A leucine on a helix of the target lay at the centre of the binding site, flanked by hydrophobic side chains, an asparagine and lysines. The target was a putative phosphotransferase enzyme IIB component from the Terrabacteria group, and the binder was an 81-residue minibinder. The structures and binding outcomes described here were all computed, with no affinity measurements behind them.

Target sequence: MIVLARVDDRLIHGLVAVAWTSHLAPETILVANDAVANDEMKKNVMKLAKPAGVKLFIKTRDAAAKALNNPINDGKRIFLVTETVEDAAYVHGLLVHPFDTLNIGTAGIKKRPGEEYITTIPQVYMTKRDFEFAEQLHGAGVEVFCQANPTLERLEYSGIEKLF

Starting binder sequence: SNEYGEITDKSMFAIIAGLEKQYPHNPDMMEVLRLLKQATPAIRKKHLLIAVMIIDKYAEDEKKLNAGARILAIMIEKAMQ

The two are predicted to dock like this:
């Protein structure tokens, strides 16, 4: 069972990872990211950053969806992490039993030149393209919200939509 | 299924070797990496994470990167006492 899907442009980092794993109490963190899955250095750094007491899997987006669709994993409490809203939408579209909740926790920290970013909450900077994927997920029945830390107030999809 | 539990020494030394290749002409970073190889596993894990955080934050700012590395080397030496 996917207990939360979260967008974080740093994937697993610092006290944010500890806070979310304490809040969710997952058995497993599943990182769905093609670049990290194919880079031994980046994988080792992510192992270094892993919160204590959880298992970590790092997979390509396709392999992550395949693992999530495997019935052997149905009873496992899984915290799904992607780098972008687009990646979350990609995985969602491949799932037999898709997640129904998406947290957008950090995005657009490392901004691309020439792109327009809109601040939804502190440390969440979304492009029009990010919103289009969030809109797609919302239209598919996913509860989409921005929240950096479990103790902070959420910005619900209706609040996100008003900014675009 | 790529990894499950805690990071291993093998994985930590792989990170160190990768950083040695990225910073072969940076004496401040090379000193950090030398000290990390001498540290106990617990000291290595903590301070290697700090080294990665310094690089992530200051990769485009050589002055801040080098200052962070010098401070980190002092922290590692103190932890090893």
């Amino acid at each position: 069972m996917i207990v939360l899907a979260r967008v974080d442009d740093r994937l697993i980092h610092g006290l944010v990872a500890v806070a979310w794993t304490s809040h969710l109490a997952p058995e497993t963190i599943l990182v769905a990211n093609d670049a990290v899955a194919n880079d031994e250095m980046k994988k080792n750094v992510m192992k270094l950053a892993k919160p204590a007491g959880v298992k970590l899997f790092i997979k390509t987006r396709d392999a992550a969806a395949k693992a999530l669709n495997n019935p052997i994993n149905d009873g496992k409490r899984i915290f799904l992490v992607t780098e972008t809203v687009e990646d979350a939408a990609y995985v969602h579209g491949l799932l037999v039993h898709p997640f129904d909740t998406l947290n957008i926790g950090t995005a657009g920290i490392k901004k691309r030149p020439g792109e327009e970013y809109i601040t939804t909450i502190p440390q969440v900077y979304m492009t029009k393209r990010d919103f289009e994927f969030a809109e797609q997920l919302h239209g598919a029945g996913v509860e989409v919200f921005c929240q950096a830390n479990p103790t902070l107030e959420r910005l619900e999809y209706s609040g996100i939509e008003k900014l675009f | 299924s790529n990894e499950y539990g805690e990071i291993t020494d093998k994985s930590m030394f792989a990170i160190i070797a990768g950083l040695e290749k990225q910073y072969p002409h940076n004496p401040d970073m090379m000193e950090v990496l030398r000290l990390l190889k001498q540290a106990t596993p617990a000291i290595r894990k903590k301070h290697l994470l700090i080294a990665v955080m310094i690089i992530d934050k200051y990769a485009e700012d050589e002055k801040k990167l080098n200052a962070g590395a010098r401070i980190l080397a002092i922290m590692i030496e103190k932890a090893m006492q």

In the starting model, that leucine, target Leu48, met binder Ile7 in the N-terminal loop, Ile15 in helix 1, and the binder's own Leu48 and Leu49 in helix 3. Each candidate was made from and compared with the template, meaning the best design up to that point.

With Ile7→Trp in the binder's loop, computed binding went down sharply. The isoleucine had rested against target Lys47 and Leu48, whereas the variant could not be placed reliably on the target. The indole ring was probably too large for this space.

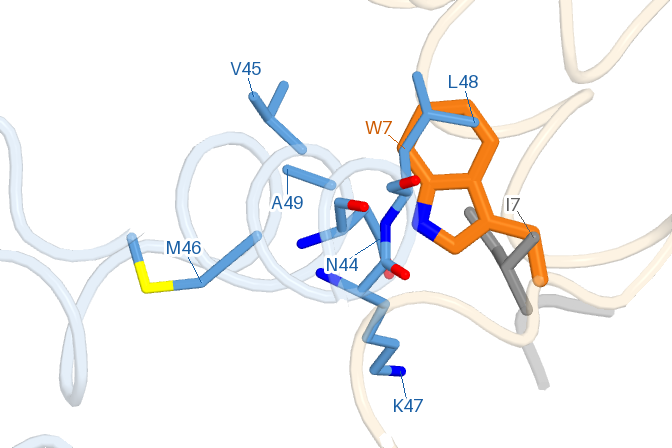
Ile7→Trp laid onto the earlier design's pose beside target Asn44 to Ala49, with the old side chain gray, the new one orange and target residues blue. Only one of the repeated predictions is pictured each time, with dashes for its possible hydrogen bonds; some don't hold up in repeat predictions, and the text doesn't count them.

The candidate carrying Met12→Arg and Val52→Trp was predicted to bind far worse. Binder Met12 in helix 1 had grazed target Leu48, and Val52 in helix 3 had grazed target Val45 and Leu48. No dependable complex emerged, and either added charge or added bulk near this hydrophobic patch could have been responsible.

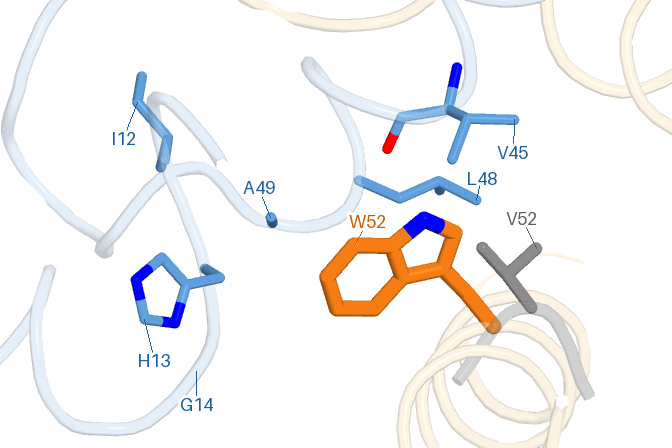
Val52→Trp with target Ile12, His13, Gly14, Val45, Leu48 and Ala49.

Predicted binding was reduced by Ile7→Leu. The packing against target Lys47 and Leu48 gave way to an uncertain binding mode. Since leucine matches isoleucine in size, and tryptophan had also fared poorly, the position appeared to depend on isoleucine's β-branched shape as well as its hydrophobicity.

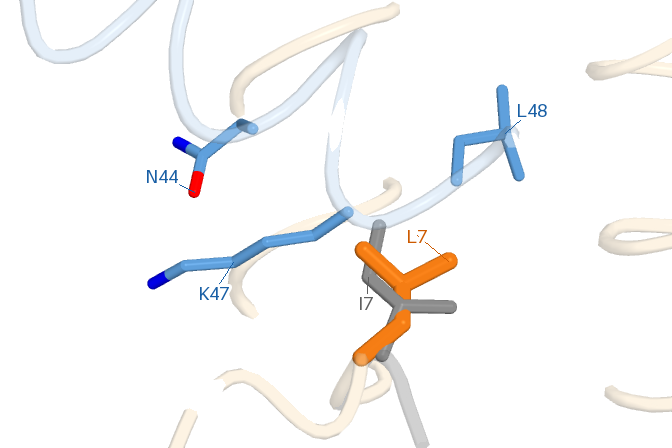
Ile7→Leu with target Asn44, Lys47 and Leu48.

Combining Met12→Arg with Gly18→Leu gave a candidate expected to be a much weaker binder. These helix 1 positions had lightly touched target Leu48 and Met41, respectively, and the variant had no well-defined placement. Arg12 was a plausible liability, having now appeared in two unfavorable pairs, but it was not tested alone.

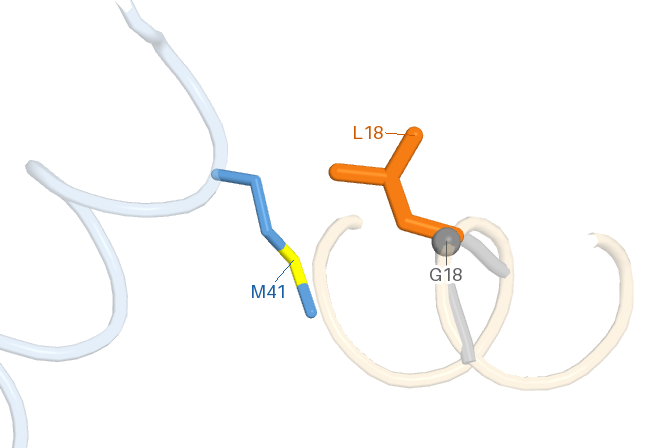
Gly18→Leu laid onto the earlier design's pose near target Met41.

For Met12→Ser together with Asp56→His, computed binding fell steeply. Binder Asp56 in helix 3 had formed a salt bridge with target Arg10, which a mostly neutral histidine would replace poorly, while serine would offer target Leu48 less hydrophobic surface than methionine had. The modelled complex was too uncertain to support either explanation.

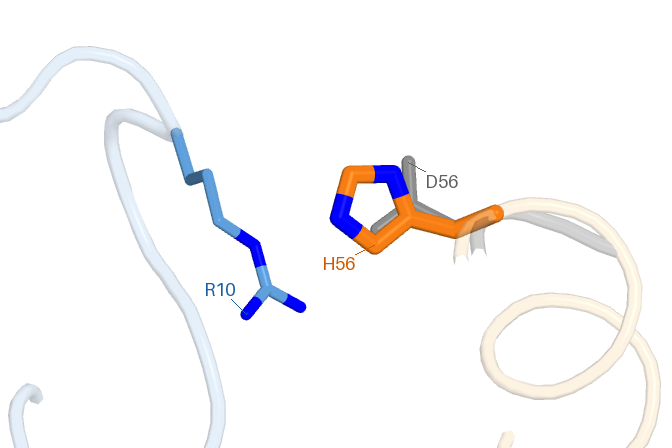
Asp56→His laid onto the earlier design's pose near target Arg10.

With Tyr4→Gly in the binder's loop, predicted binding was improved. The tyrosine had lain against target Phe57, whereas the glycine formed a backbone-to-backbone hydrogen bond with Leu56 in the same target strand. Glycine's flexibility and lack of a side chain may have let the loop approach the strand more closely. This candidate became the template.

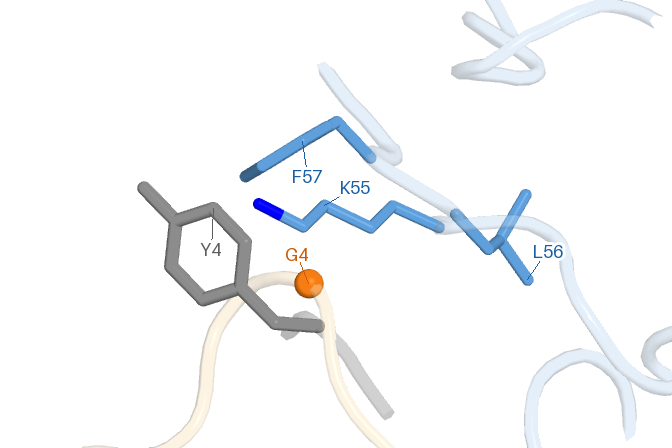
Tyr4→Gly with target Lys55, Leu56 and Phe57.

The helix 3 substitutions Lys45→Ile and Asp56→Tyr greatly reduced predicted binding. Binder Ile45 packed against target Leu48, which the lysine had only brushed, and Tyr56 lay against target Arg10 and Lys110 in place of the salt bridge. Binder Glu3 also lost the contact it made with target Phe57 in the template. Removing an acid beside basic residues may have outweighed the added packing, although the substitutions were not separated.

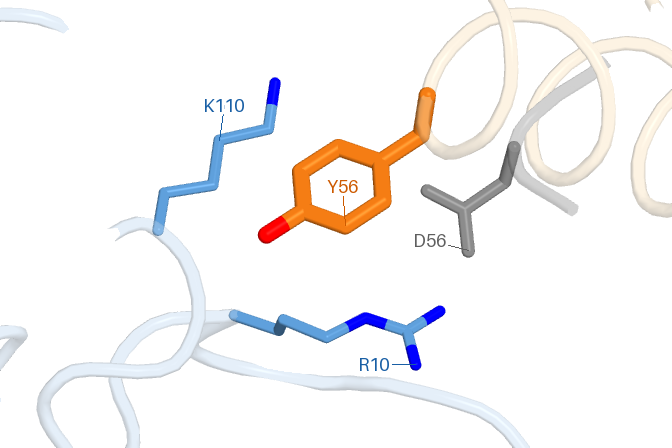
Asp56→Tyr with target Arg10 and Lys110.

The Glu3→Ile candidate was predicted to bind much worse. In the binder's loop, the glutamate had leaned on target Phe57, but isoleucine made only marginal contact with target Leu56 and Phe57. A branched, uncharged side chain may have suited the loop's path along this strand poorly.

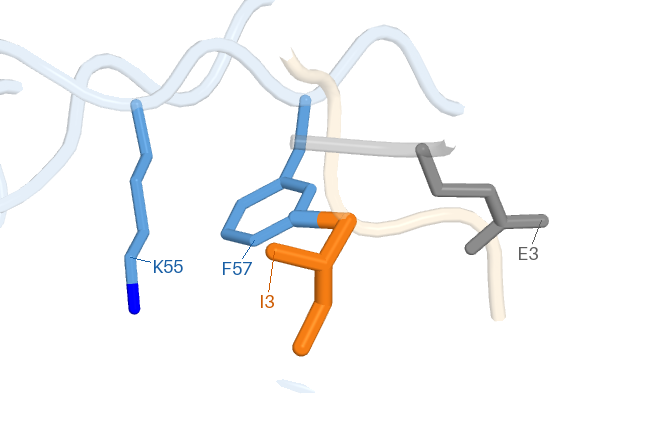
Glu3→Ile with target Lys55 and Phe57.

After Ala14→Ser in helix 1, predicted binding was essentially unchanged. Alanine had skimmed target Met41 and Asn44, and serine skimmed only Asn44. Binder Ile7 gained packing against target Asn44, while binder Glu3 and Ile15 lost theirs against target Phe57 and Leu48, respectively. These shifts may have been minor or offsetting, and the template kept its alanine.

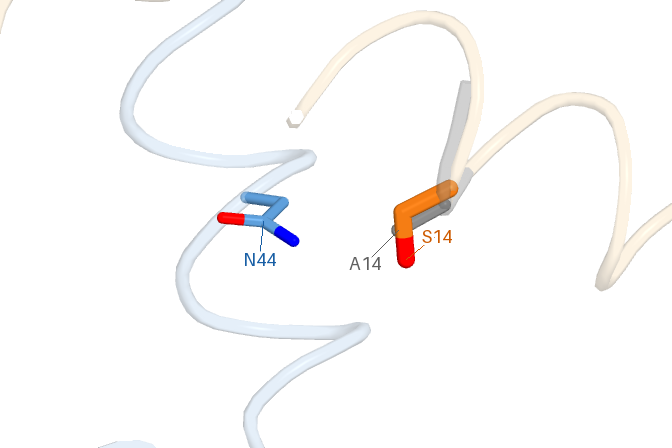
Ala14→Ser with target Asn44.

A candidate with Ile15→Tyr and Lys45→Ile was expected to be a far weaker binder. Binder Ile15 had nestled among target Met41, Asn44, Val45 and Leu48, with Lys45 at the edge of that patch, and the variant found no reliable orientation. Tyrosine may have crowded the patch, but Ile45 had also appeared in another unfavorable pair and could have contributed.

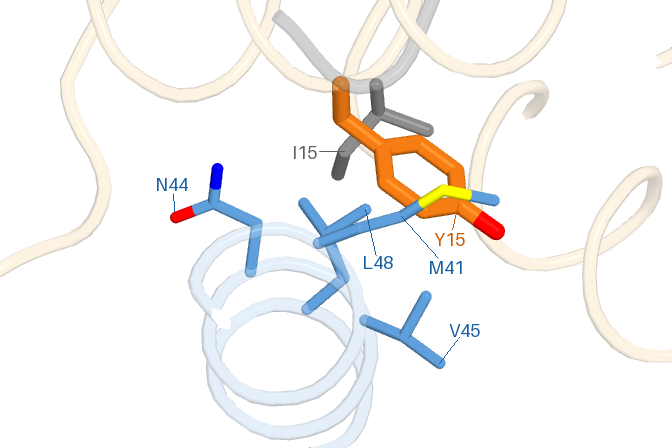
Ile15→Tyr with target Met41, Asn44, Val45 and Leu48.

Computed binding dropped markedly with Gly4→Leu and Ser11→Leu. Binder Gly4 had hydrogen-bonded to the backbone of target Leu56, and Ser11 in helix 1 to target Asn44. The variant's contacts could not be assigned with confidence. Leucine could have restricted the loop at position 4, removed a useful polar group at position 11, or both.

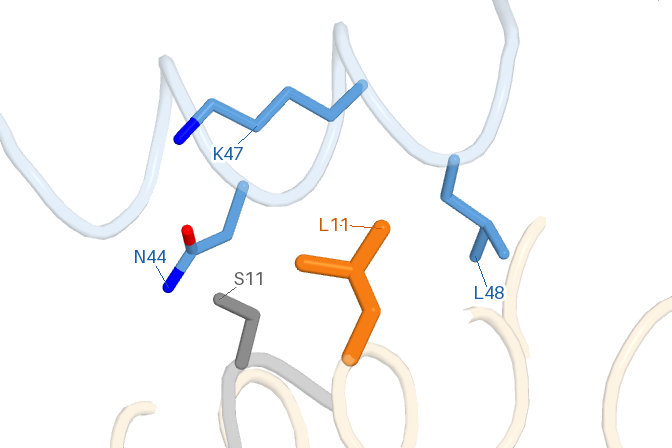
Ser11→Leu with target Asn44, Lys47 and Leu48.

The loop substitution Glu6→Arg lowered predicted binding. The salt bridge to target Lys50 was replaced by glancing contacts with target Lys47 and Lys50, and binder Glu3 no longer packed against target Phe57. Those lysines probably favored an acidic neighbor over a basic one.

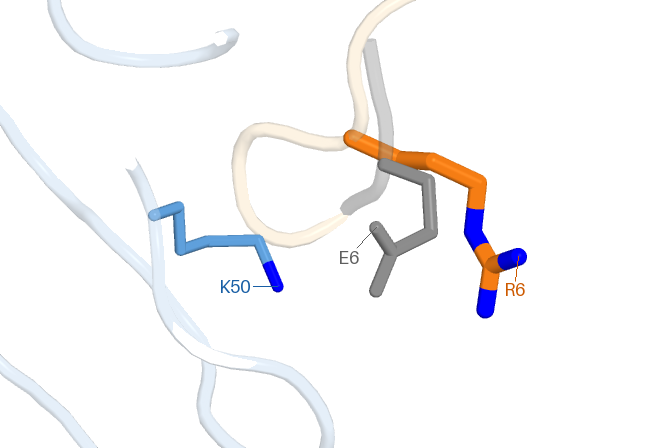
Glu6→Arg with target Lys50.

With Asp56→Glu, computed binding went up. Both acids formed a salt bridge with target Arg10, so the contacts alone did not explain the gain, though the extra methylene may have eased the reach from helix 3. Glu56 joined Gly4 in the template.

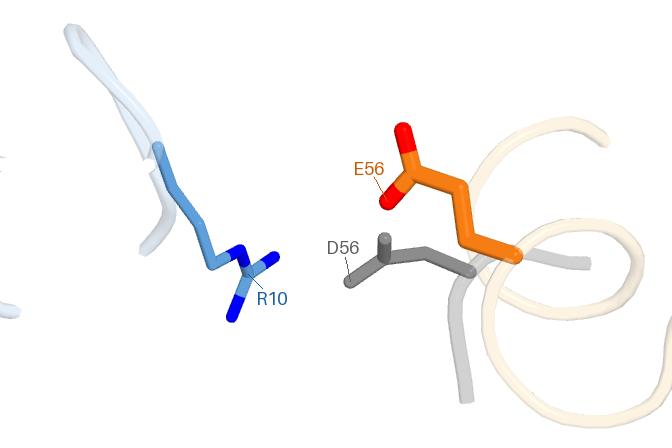
Asp56→Glu with target Arg10.

The candidate carrying Ser11→Gln and Leu19→Tyr, both in helix 1, was predicted to bind better. Glutamine packed against target Asn44, to which serine had hydrogen-bonded, and tyrosine took over leucine's contact with target Met41. Binder Val52 also settled against target Val45. The larger side chains may have covered the target helix more fully, and aromatic rings often pair well with methionine, but neither substitution could be credited alone. Both were carried forward.

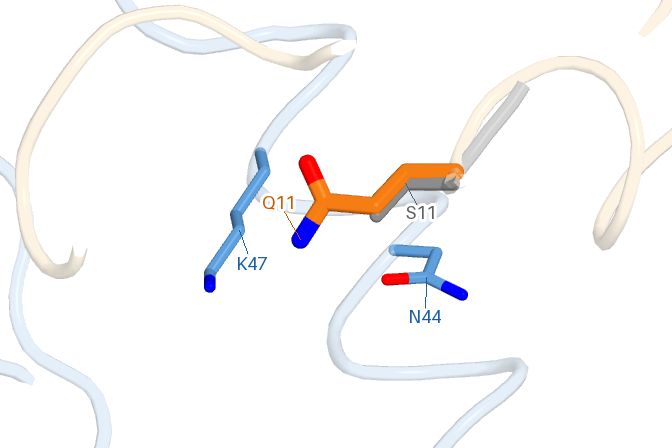
Ser11→Gln with target Asn44 and Lys47.

Gln11→Asp gave a candidate expected to be a weaker binder. Aspartate kept the packing against target Asn44 and added a salt bridge with target Lys47, so the contacts did not account for the decline. One possibility was that partly burying a carboxylate cost more than the ion pair returned.

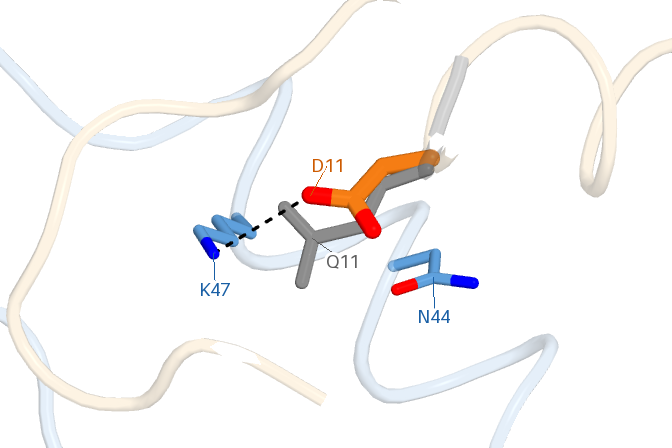
Gln11→Asp with target Asn44 and Lys47.

The best design overall combined Tyr4→Gly, Ser11→Gln, Leu19→Tyr and Asp56→Glu. It was predicted to bind far better than the starting design, and its interface was modelled with confidence.

Final binder sequence: SNEGGEITDKQMFAIIAGYEKQYPHNPDMMEVLRLLKQATPAIRKKHLLIAVMIIEKYAEDEKKLNAGARILAIMIEKAMQ

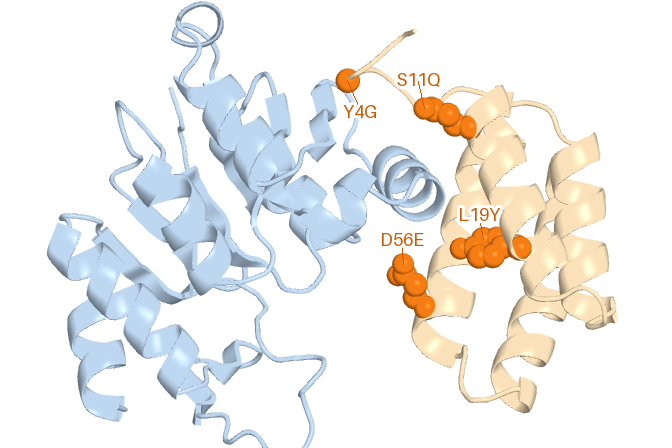
The whole final complex, with the target pale blue, the binder pale orange and side chains that differ from the start shown as orange spheres.

Taken together, the predictions favored a binder that covered target Met41, Val45, Leu48 and Ala49 with aliphatic side chains, supplied by binder Ile7, Ile15, Leu48, Leu49 and Val52. Binder position 7 preferred isoleucine to both leucine and tryptophan. A neutral polar Gln11 against target Asn44 and an aromatic Tyr19 against target Met41 were favored as a pair. In the binder's loop, the preferred residues were Gly4 against the backbone of target Leu56, Glu3 beside target Phe57, and Glu6 opposite target Lys50. Glutamate was also preferred at binder position 56, although its salt bridge with target Arg10 was not among the final model's main contacts.

The predictions argued against isoleucine at binder position 3, a positive charge at position 6 and aspartate at position 11. Less certainly, because the evidence came from paired substitutions, they also disfavored replacing binder Met12 or Lys45, removing the acid at position 56, and placing bulkier side chains at positions 15, 18 or 52 against the target's hydrophobic patch.